Researcher: The target is the rRNA biogenesis protein Rrp5 from Ruminococcus, or possibly one domain of it: MSQIKLLLDIISDVRSLGDSLQAYADALTTSDKIGDLNDYEEIYTPPEMQPEPVQAEPPITRADVRAKLAELTRLGFSDAVKELLQKHGAERFSAVADTELPALMKEAETIGT

The starting design is a 63-residue minibinder: SEELKRELIEIVKSYSSPRVRVILTEEILAILKIEGIDDPDLVRELERLYREAVEEIRRELNN

The predicted pose of the binder on its target:
Amino acid sequence: MSQIKLLLDIISDVRSLGDSLQAYADALTTSDKIGDLNDYEEIYTPPEMQPEPVQAEPPITRADVRAKLAELTRLGFSDAVKELLQKHGAERFSAVADTELPALMKEAETIGT
Amino acid sequence: SEELKRELIEIVKSYSSPRVRVILTEEILAILKIEGIDDPDLVRELERLYREAVEEIRRELNN
Repeated sequence: MSQIKLLLDIISDVRSLGDSLQAYADALTTSDKIGDLNDYEEIYTPPEMQPEPVQAEPPITRADVRAKLAELTRLGFSDAVKELLQKHGAERFSAVADTELPALMKEAETIGT
Repeated sequence: SEELKRELIEIVKSYSSPRVRVILTEEILAILKIEGIDDPDLVRELERLYREAVEEIRRELNN
């Protein structure tokens, strides 16, 4: 992967994050405490009508994993992230094959827990 | 390339909220680390943007 492609991917991820942060900030200022129903102890959805999209996890994307590893790095787990990348045969995240991403994500989720 | 690195800086600057800019600069610095991108000038510029955004927040809290 050329450095140009890598930088374009980083730019795309950063724009996506900035837009999401702006949307989150806008939602907070509308005081949208839509916890529509304060009582969520009972886990049922009214199944009667709502063809809600099944909340199946979308496939893990490279951007999702990059964001997770960056988060762990910001939280002070940089050494654990580096070790995890090396376990997957990589010195840097962009060197991890797409097929490794689900396993890498699962392992990353255990760091700091 | 230098053009893309400059664009990255301009993207951060495009958000008027200093809190968004703080989060973005922190994220970008972490991404540079996990990708092994060694560019001291870019890091220095991102750190400057971070400090400027923090100062803006501090001024807001004092009013």

How does it sit?

Modeller: The structures and the changes in binding are all computed predictions, with nothing measured. The binder's first two helices lie against a target helix bearing Leu7, Ile10, Ile11, Val14, Leu17 and Leu21. Its second helix also reaches the target's Arg66 to Arg74 stretch and ends beside target Phe93 and Ser94. Each variant is made from, and compared with, the best design so far, which we call the reference.

Researcher: Binder Glu35, ending the second helix, touches target Leu6, Phe93 and Ser94, hydrogen-bonds to Ser94 and forms a salt bridge with Arg66. Any binding penalty from Glu35→Arg?

Modeller: Yes, a large predicted penalty. The variant cannot be placed reliably, so its contacts are unknown. Arginine probably puts a positive charge beside target Arg66, replacing attraction with repulsion.

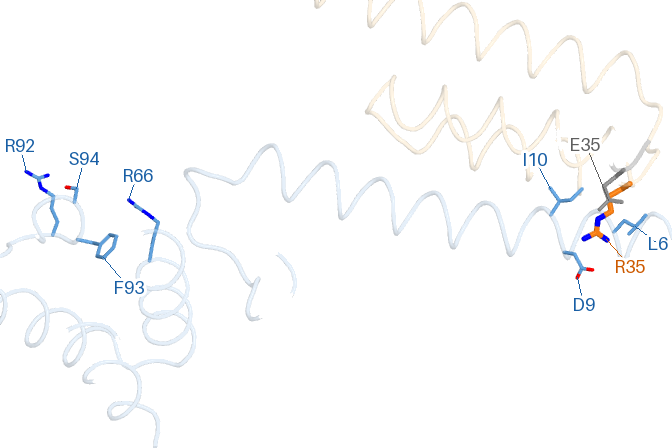
Binder Glu35→Arg near target Leu6, Arg66, Phe93 and Ser94, with the old side chain gray, the new one orange and target residues blue. Here and below, any dashes link polar atoms that lie close in one sampled model; only those that persist from model to model count as bonds in the text.

Researcher: Binder Leu8 touches target Ile10, Ile11 and Val14; Tyr15 hydrogen-bonds to target Arg15 and Asp19; Leu24 rests on target Leu17 and Gly18; and Glu35 pairs with target Arg66. Do Leu8→Val, Tyr15→Lys, Leu24→Ile and Glu35→Gln together strengthen or weaken the complex?

Modeller: They weaken the modelled complex greatly, leaving no dependable pose. Reshaped hydrophobic side chains and the lost negative charge could both matter, but no single mutation can be blamed.

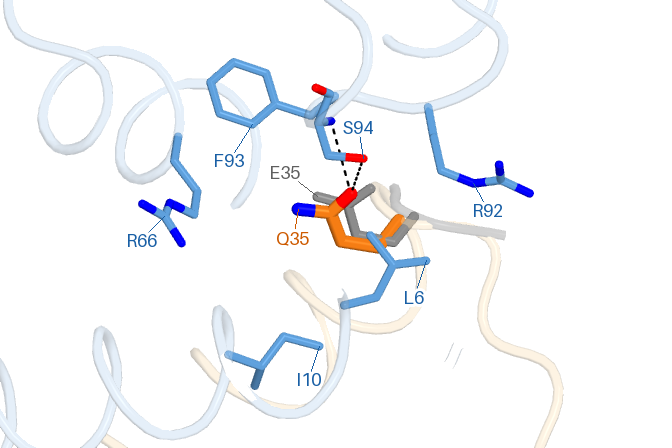
Binder Glu35→Gln beside target Arg66, Phe93 and Ser94.

Researcher: Binder Ile23, in the second helix, leans on target Leu21. Rank Ile23→Thr against the reference: which is predicted to bind more strongly?

Modeller: Neither; they look equivalent, so isoleucine stays. Threonine still reaches target Leu21, suggesting that this contact tolerates a smaller, more polar side chain.

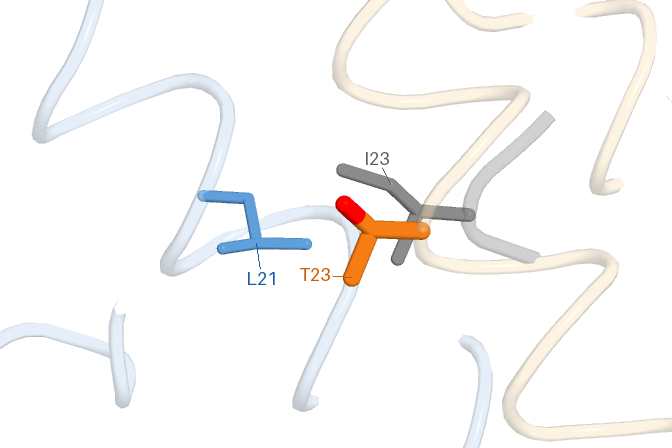
Binder Ile23→Thr beside target Leu21.

Researcher: In the first helix, binder Glu7 touches target Ile11 and forms a salt bridge with target Arg15. Is Glu7→Val expected to increase affinity?

Modeller: No; a decrease is expected. Valine keeps the contact with target Ile11 but has no charge to offer Arg15, which is the likely cost.

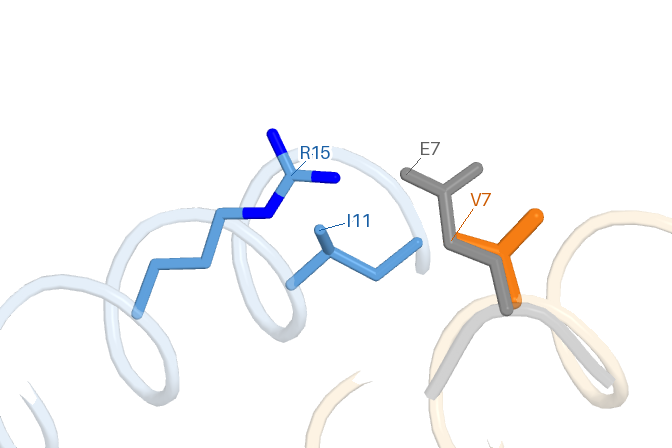
Binder Glu7→Val with target Ile11 and Arg15.

Researcher: Any binding penalty from Glu7→Ala, replacing that same glutamate?

Modeller: Yes, a penalty is predicted. Alanine only grazes target Ile11 and cannot form the salt bridge. Since valine keeps the packing and also suffers, the missing charge pair is the simplest shared explanation.

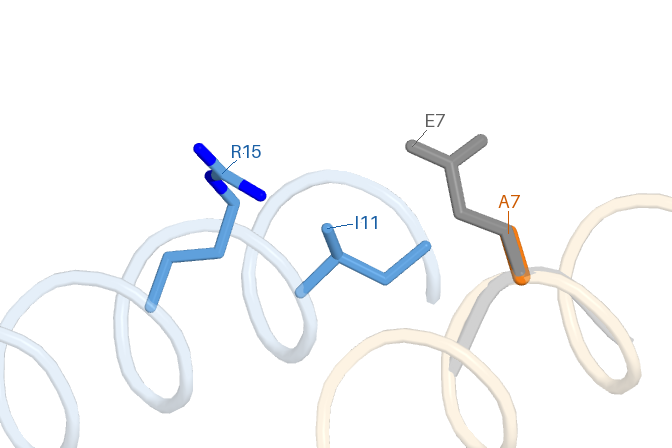
Binder Glu7→Ala with target Ile11 and Arg15.

Researcher: Binder Glu26, in the second helix, just brushes target Arg74. Does Glu26→Arg strengthen or weaken the complex?

Modeller: It does neither in the prediction, and glutamate stays. Arginine also makes only glancing contact with target Arg74, perhaps too little for the reversed charge to matter.

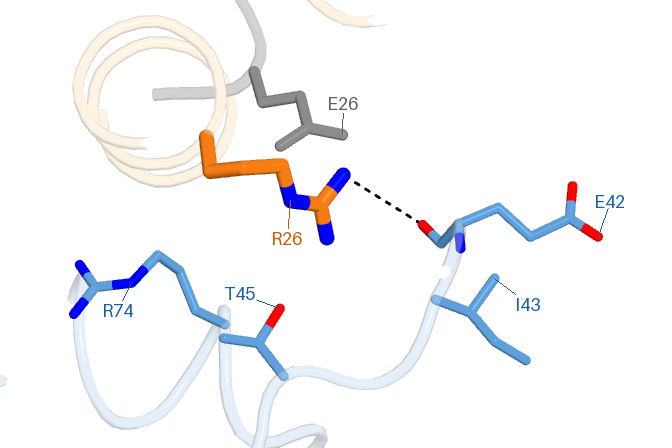
Binder Glu26→Arg with target Glu42, Ile43, Thr45 and Arg74.

Researcher: Late in the second helix, binder Ile34 nestles against target Arg66, Leu69 and Phe93, and its backbone hydrogen-bonds to that of Phe93. Which binds more strongly, Ile34→Met or the reference?

Modeller: The reference, by a wide predicted margin. Methionine touches the same residues, but the backbone hydrogen bond disappears and binder Ala30 loses contact with target Thr73. The longer, unbranched side chain may keep this end of the helix from seating closely.

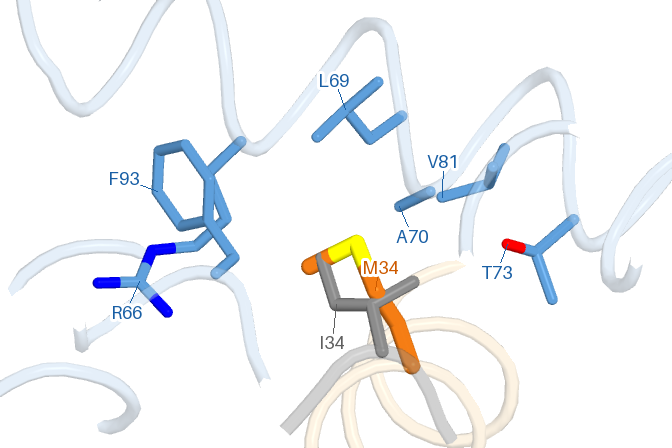
Binder Ile34→Met among target Arg66, Leu69, Thr73 and Phe93.

Researcher: The binder's Ile11, in the first helix, lies against the target's Ile11 and Arg15. Is Ile11→Phe expected to increase affinity?

Modeller: No; a large decrease is expected. Phenylalanine touches target Val14 and Arg15, while binder Glu7 loses target Ile11 and binder Leu8 loses target Ile10. The ring seems too bulky to fit without displacing its neighbours.

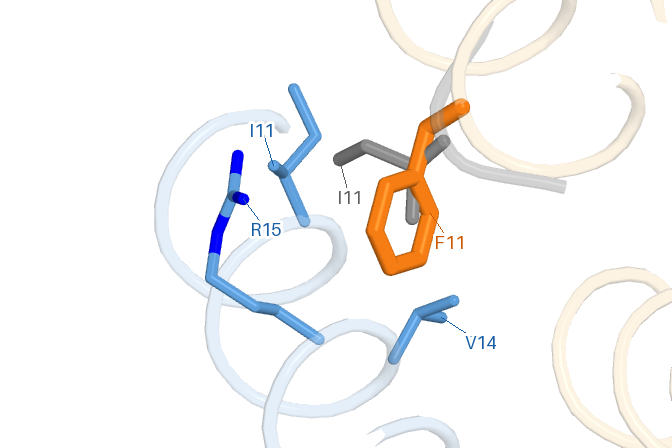
Binder Ile11→Phe with target Ile11, Val14 and Arg15.

Researcher: Binder Tyr15, in the loop after the first helix, covers target Gly18 and hydrogen-bonds to target Asp19 and to the backbone at Arg15 and Asp19. Any binding penalty from Tyr15→Arg?

Modeller: None; it's a predicted bonus, and this variant becomes the reference. Arginine still covers target Gly18, hydrogen-bonds to its backbone and forms a salt bridge with Asp19. A long side chain with a positive tip plausibly suits this combination of accessible backbone and nearby acid.

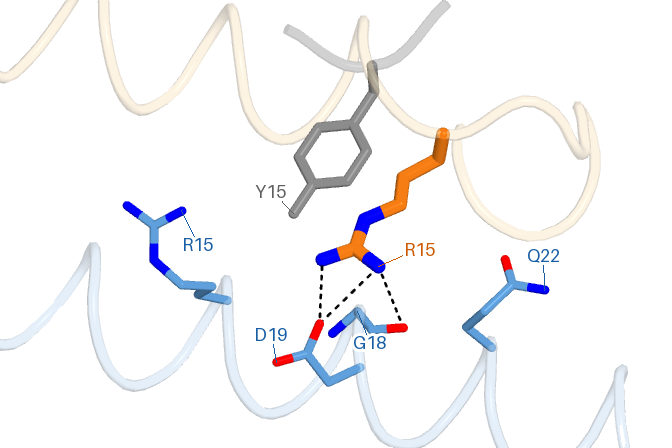
Binder Tyr15→Arg with target Arg15, Gly18, Asp19 and Gln22.

Researcher: Binder Leu8 and Leu24 sit on the target's hydrophobic helix face, Glu35 pairs with target Arg66, and binder Arg19 has no lasting contact. Do Leu8→Gly, Arg19→Lys, Leu24→Phe and Glu35→Ala strengthen or weaken the complex?

Modeller: They are predicted to weaken it severely, and the binder's placement becomes uncertain. Glycine removes packing and can destabilize a helix, phenylalanine adds bulk, and alanine cannot form a salt bridge. Any of these could contribute.

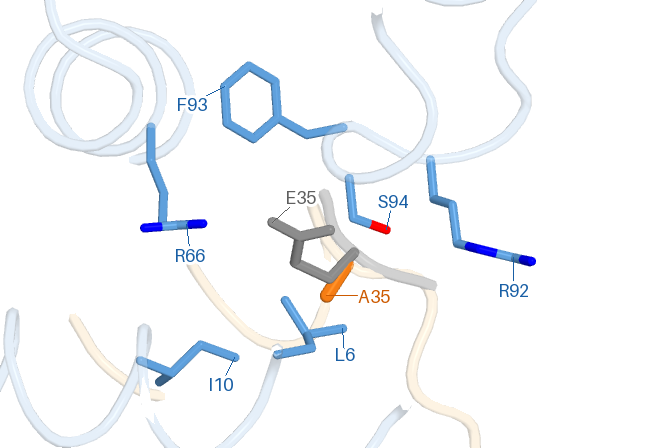
Binder Glu35→Ala, overlaid on the reference pose, near target Arg66, Phe93 and Ser94.

Researcher: Binder Lys33, in the second helix, touches target Thr73. How does Lys33→Glu rank against the reference?

Modeller: Their predicted binding is equivalent, so lysine stays. Glutamate keeps target Thr73 and adds a hydrogen bond to Ser78. Such a bond may gain little over bonding to water.

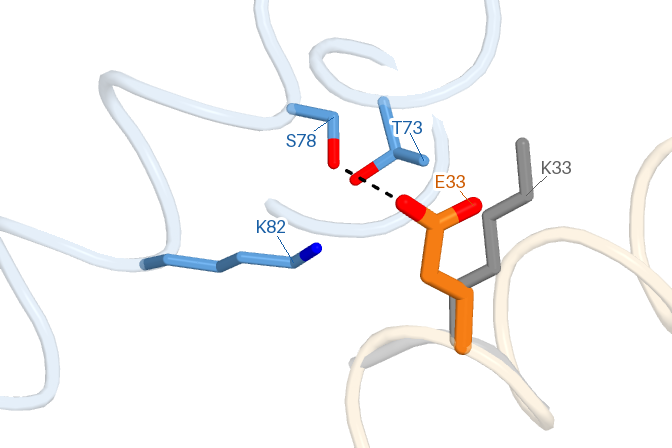
Binder Lys33→Glu with target Thr73, Ser78 and Lys82.

Researcher: Midway along that helix, binder Glu27 touches target Leu17 and forms a salt bridge with target Arg74. Is Glu27→Met expected to increase affinity?

Modeller: Yes, an increase is expected, and Met27 joins Arg15 in the reference binder. Methionine fits among target Leu17, Ala67, Ala70, Glu71 and Arg74. Binder Glu26 takes over the salt bridge to target Arg74 and binder Ile34 gains target Ala70, though binder Lys33 loses target Thr73. The site probably prefers a flexible nonpolar chain, especially when a neighbour can supply the charge.

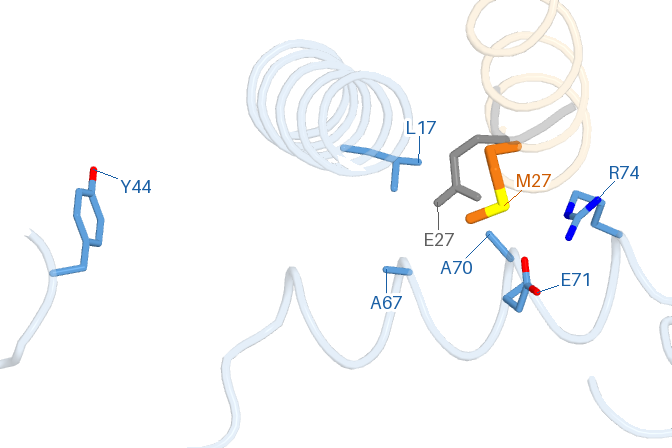
Binder Glu27→Met among target Leu17, Ala67, Ala70, Glu71 and Arg74.

Researcher: Binder Glu47, in the third helix, makes no persistent contact with the target. Any binding penalty from Glu47→Arg?

Modeller: None predicted, and no bonus either, so glutamate stays. Arginine does not engage the target either, which probably explains the indifference.

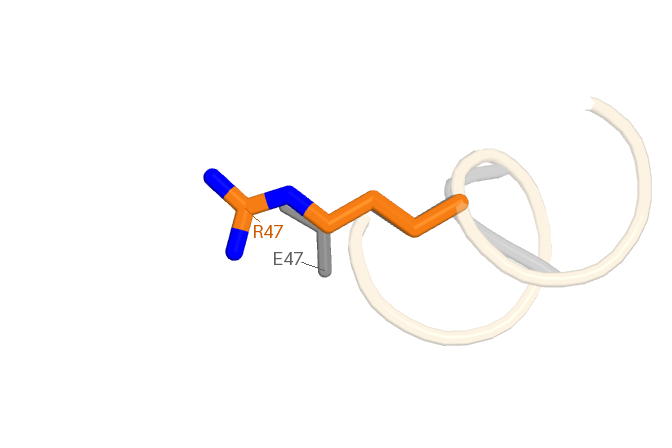
Binder Glu47→Arg, with no target residue near enough to draw.

Researcher: In the current reference, binder Lys33 hydrogen-bonds to target Ser78. Does Lys33→Glu strengthen or weaken the complex in this setting?

Modeller: Neither, by the prediction, and the reference stands. Glutamate also bonds to target Ser78, whose hydroxyl can donate or accept a hydrogen bond and so may suit either partner.

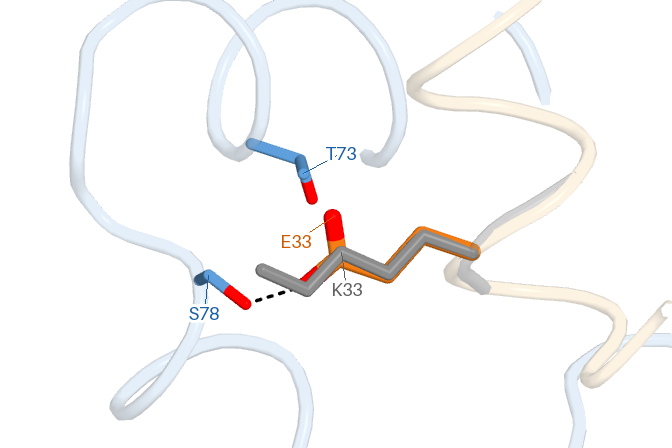
Binder Lys33→Glu with target Thr73 and Ser78.

Researcher: Binder Ile37, in the loop after the second helix, rests on target Leu6. Which binds more strongly, Ile37→His or the reference?

Modeller: The reference is predicted to bind far more strongly. The variant has no trustworthy pose, so the reason is tentative: a polar ring may be a poor partner for that leucine.

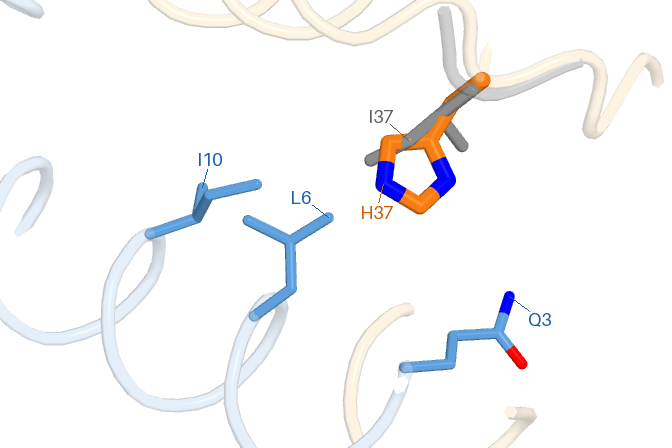
Binder Ile37→His, overlaid on the reference pose, near target Gln3, Leu6 and Ile10.

Researcher: Binder Glu3 has no regular target contact, loop residue Ser17 skims target Gln22, Ile28 in the second helix touches target Val14, and Lys33 bonds to target Ser78. Are Glu3→Ala, Ser17→Asn, Ile28→Thr and Lys33→Glu together expected to increase affinity?

Modeller: Yes, an increase is expected, and all four enter the reference. Ala3 stays clear of the target, Asn17 skims target Gln22 and Ala25, Thr28 keeps target Val14, and Glu33 keeps target Ser78. Binder Ile11 gains packing against target Ile11 and Val14. These modest shifts do not clearly explain the gain. Lys33→Glu alone is neutral, and the other mutations cannot be separated.

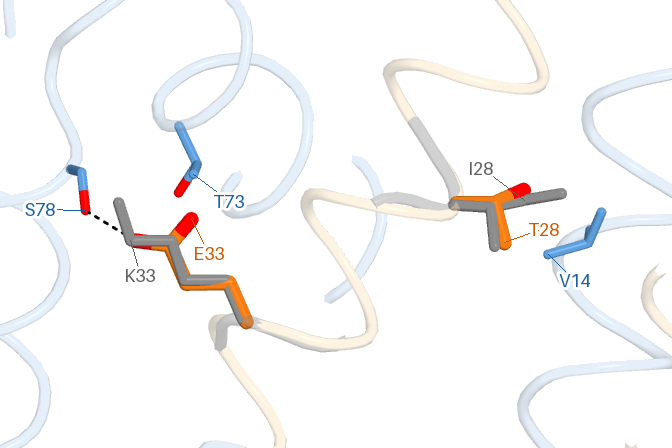
Binder Lys33→Glu and Ile28→Thr with target Val14, Thr73 and Ser78.

Researcher: Binder Leu8 and Ile11 both touch target Ile11 and Val14, Ile23 meets target Leu21, and Ile34 sits against target Arg66, Leu69, Ala70 and Phe93. Any binding penalty from combining Leu8→Met, Ile11→Ala, Ile23→Arg and Ile34→Arg?

Modeller: Yes, a heavy predicted penalty, with no reliable arrangement of the complex. Putting charges at two hydrophobic contacts while reshaping two others probably disrupts the packing, though each mutation's share is unknown.

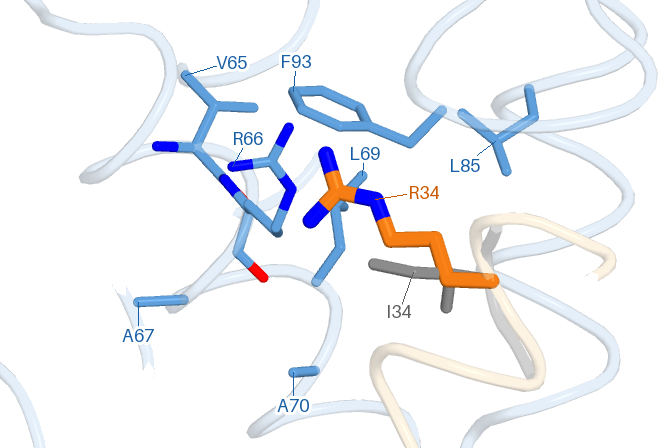
Binder Ile34→Arg, overlaid on the reference pose, among target Arg66, Leu69, Ala70 and Phe93.

Researcher: Binder Ile11 contacts target Ile11, Val14 and Arg15; Val12 grazes target Val14; Leu24 spans target Val14, Leu17, Gly18 and Leu21; and Glu35 bonds to target Arg66 and Ser94. Do Ile11→Leu, Val12→Ile, Leu24→Ile and Glu35→Arg strengthen or weaken the complex?

Modeller: They weaken the predicted complex sharply, and its geometry is too uncertain to read. Glu35→Arg is very damaging alone in the starting design, so it could suffice here, but that does not clear the three conservative mutations.

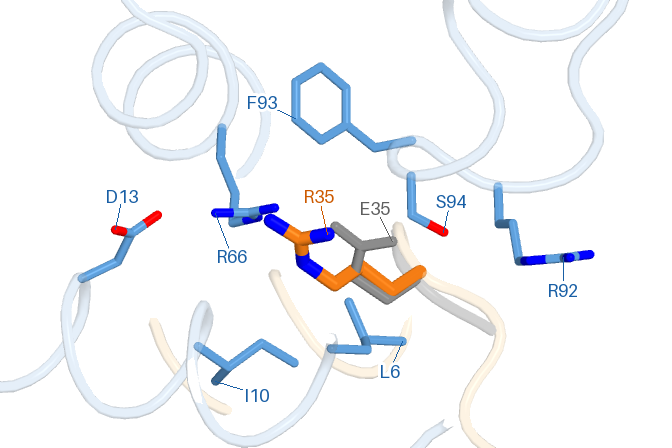
Binder Glu35→Arg, overlaid on the reference pose, near target Arg66, Phe93 and Ser94.

Researcher: Take binder Ile11 alone, with those same contacts. How does Ile11→Val rank against the reference?

Modeller: They look equivalent in predicted binding, so isoleucine stays. Valine keeps target Val14 and Arg15 but loses target Ile11. Given the phenylalanine result, this position seems to tolerate slight trimming much better than added bulk.

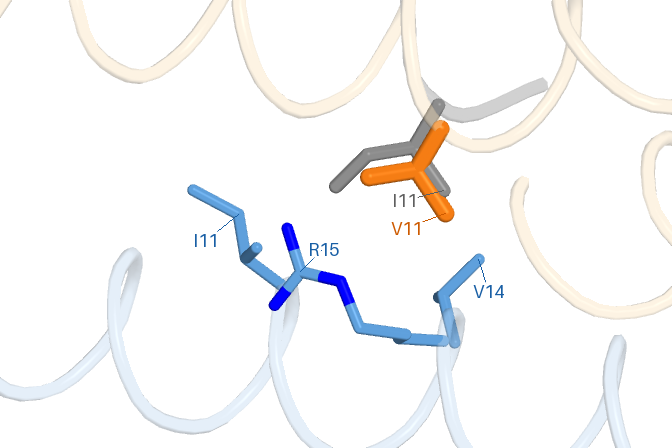
Binder Ile11→Val with target Ile11, Val14 and Arg15.

Researcher: Which design is best overall?

Modeller: The one carrying Glu3→Ala, Tyr15→Arg, Ser17→Asn, Glu27→Met, Ile28→Thr and Lys33→Glu. Its predicted binding is far better than the starting design's, and its interface is modelled with confidence.

Its sequence is: SEALKRELIEIVKSRSNPRVRVILTEMTLAILEIEGIDDPDLVRELERLYREAVEEIRRELNN

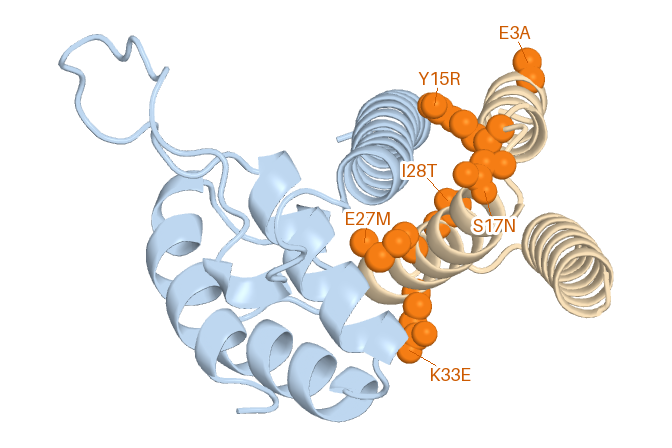
The whole final complex, with the target pale blue, the binder pale orange and side chains that differ from the start as orange spheres.

Researcher: What does this target want from a binder?

Modeller: The predictions favor a closely fitted hydrophobic face bordered by matching charges. Binder Leu4, Leu8, Ile11, Leu24 and Ile31 supply aliphatic packing along the target helix, though of these only Ile11 is varied alone. Isoleucine is favored at binder position 34, where the backbone bonds to target Phe93, and at 37, against target Leu6. At binder position 27, flexible, nonpolar methionine is preferred to glutamate between target Leu17 and Ala70.

Around that face, the predictions favor glutamate at binder position 7 for target Arg15, arginine at 15 for target Asp19, and glutamate at 35 for target Arg66 and Ser94. Binder Glu26 pairs with target Arg74 once Met27 is present, so its earlier tolerance of charge reversal may no longer hold. Binder positions 23, 33 and 47 accept the single substitutions tried.

The changes to avoid in the binder are a positive charge at 35, loss of the acid at 7, an aromatic ring at 11, methionine at 34 and histidine at 37. Altering several central packing residues at once also fares badly. A hydrophobic side chain appears to help only where its shape fits: methionine improves predicted binding at 27 and greatly weakens it at 34.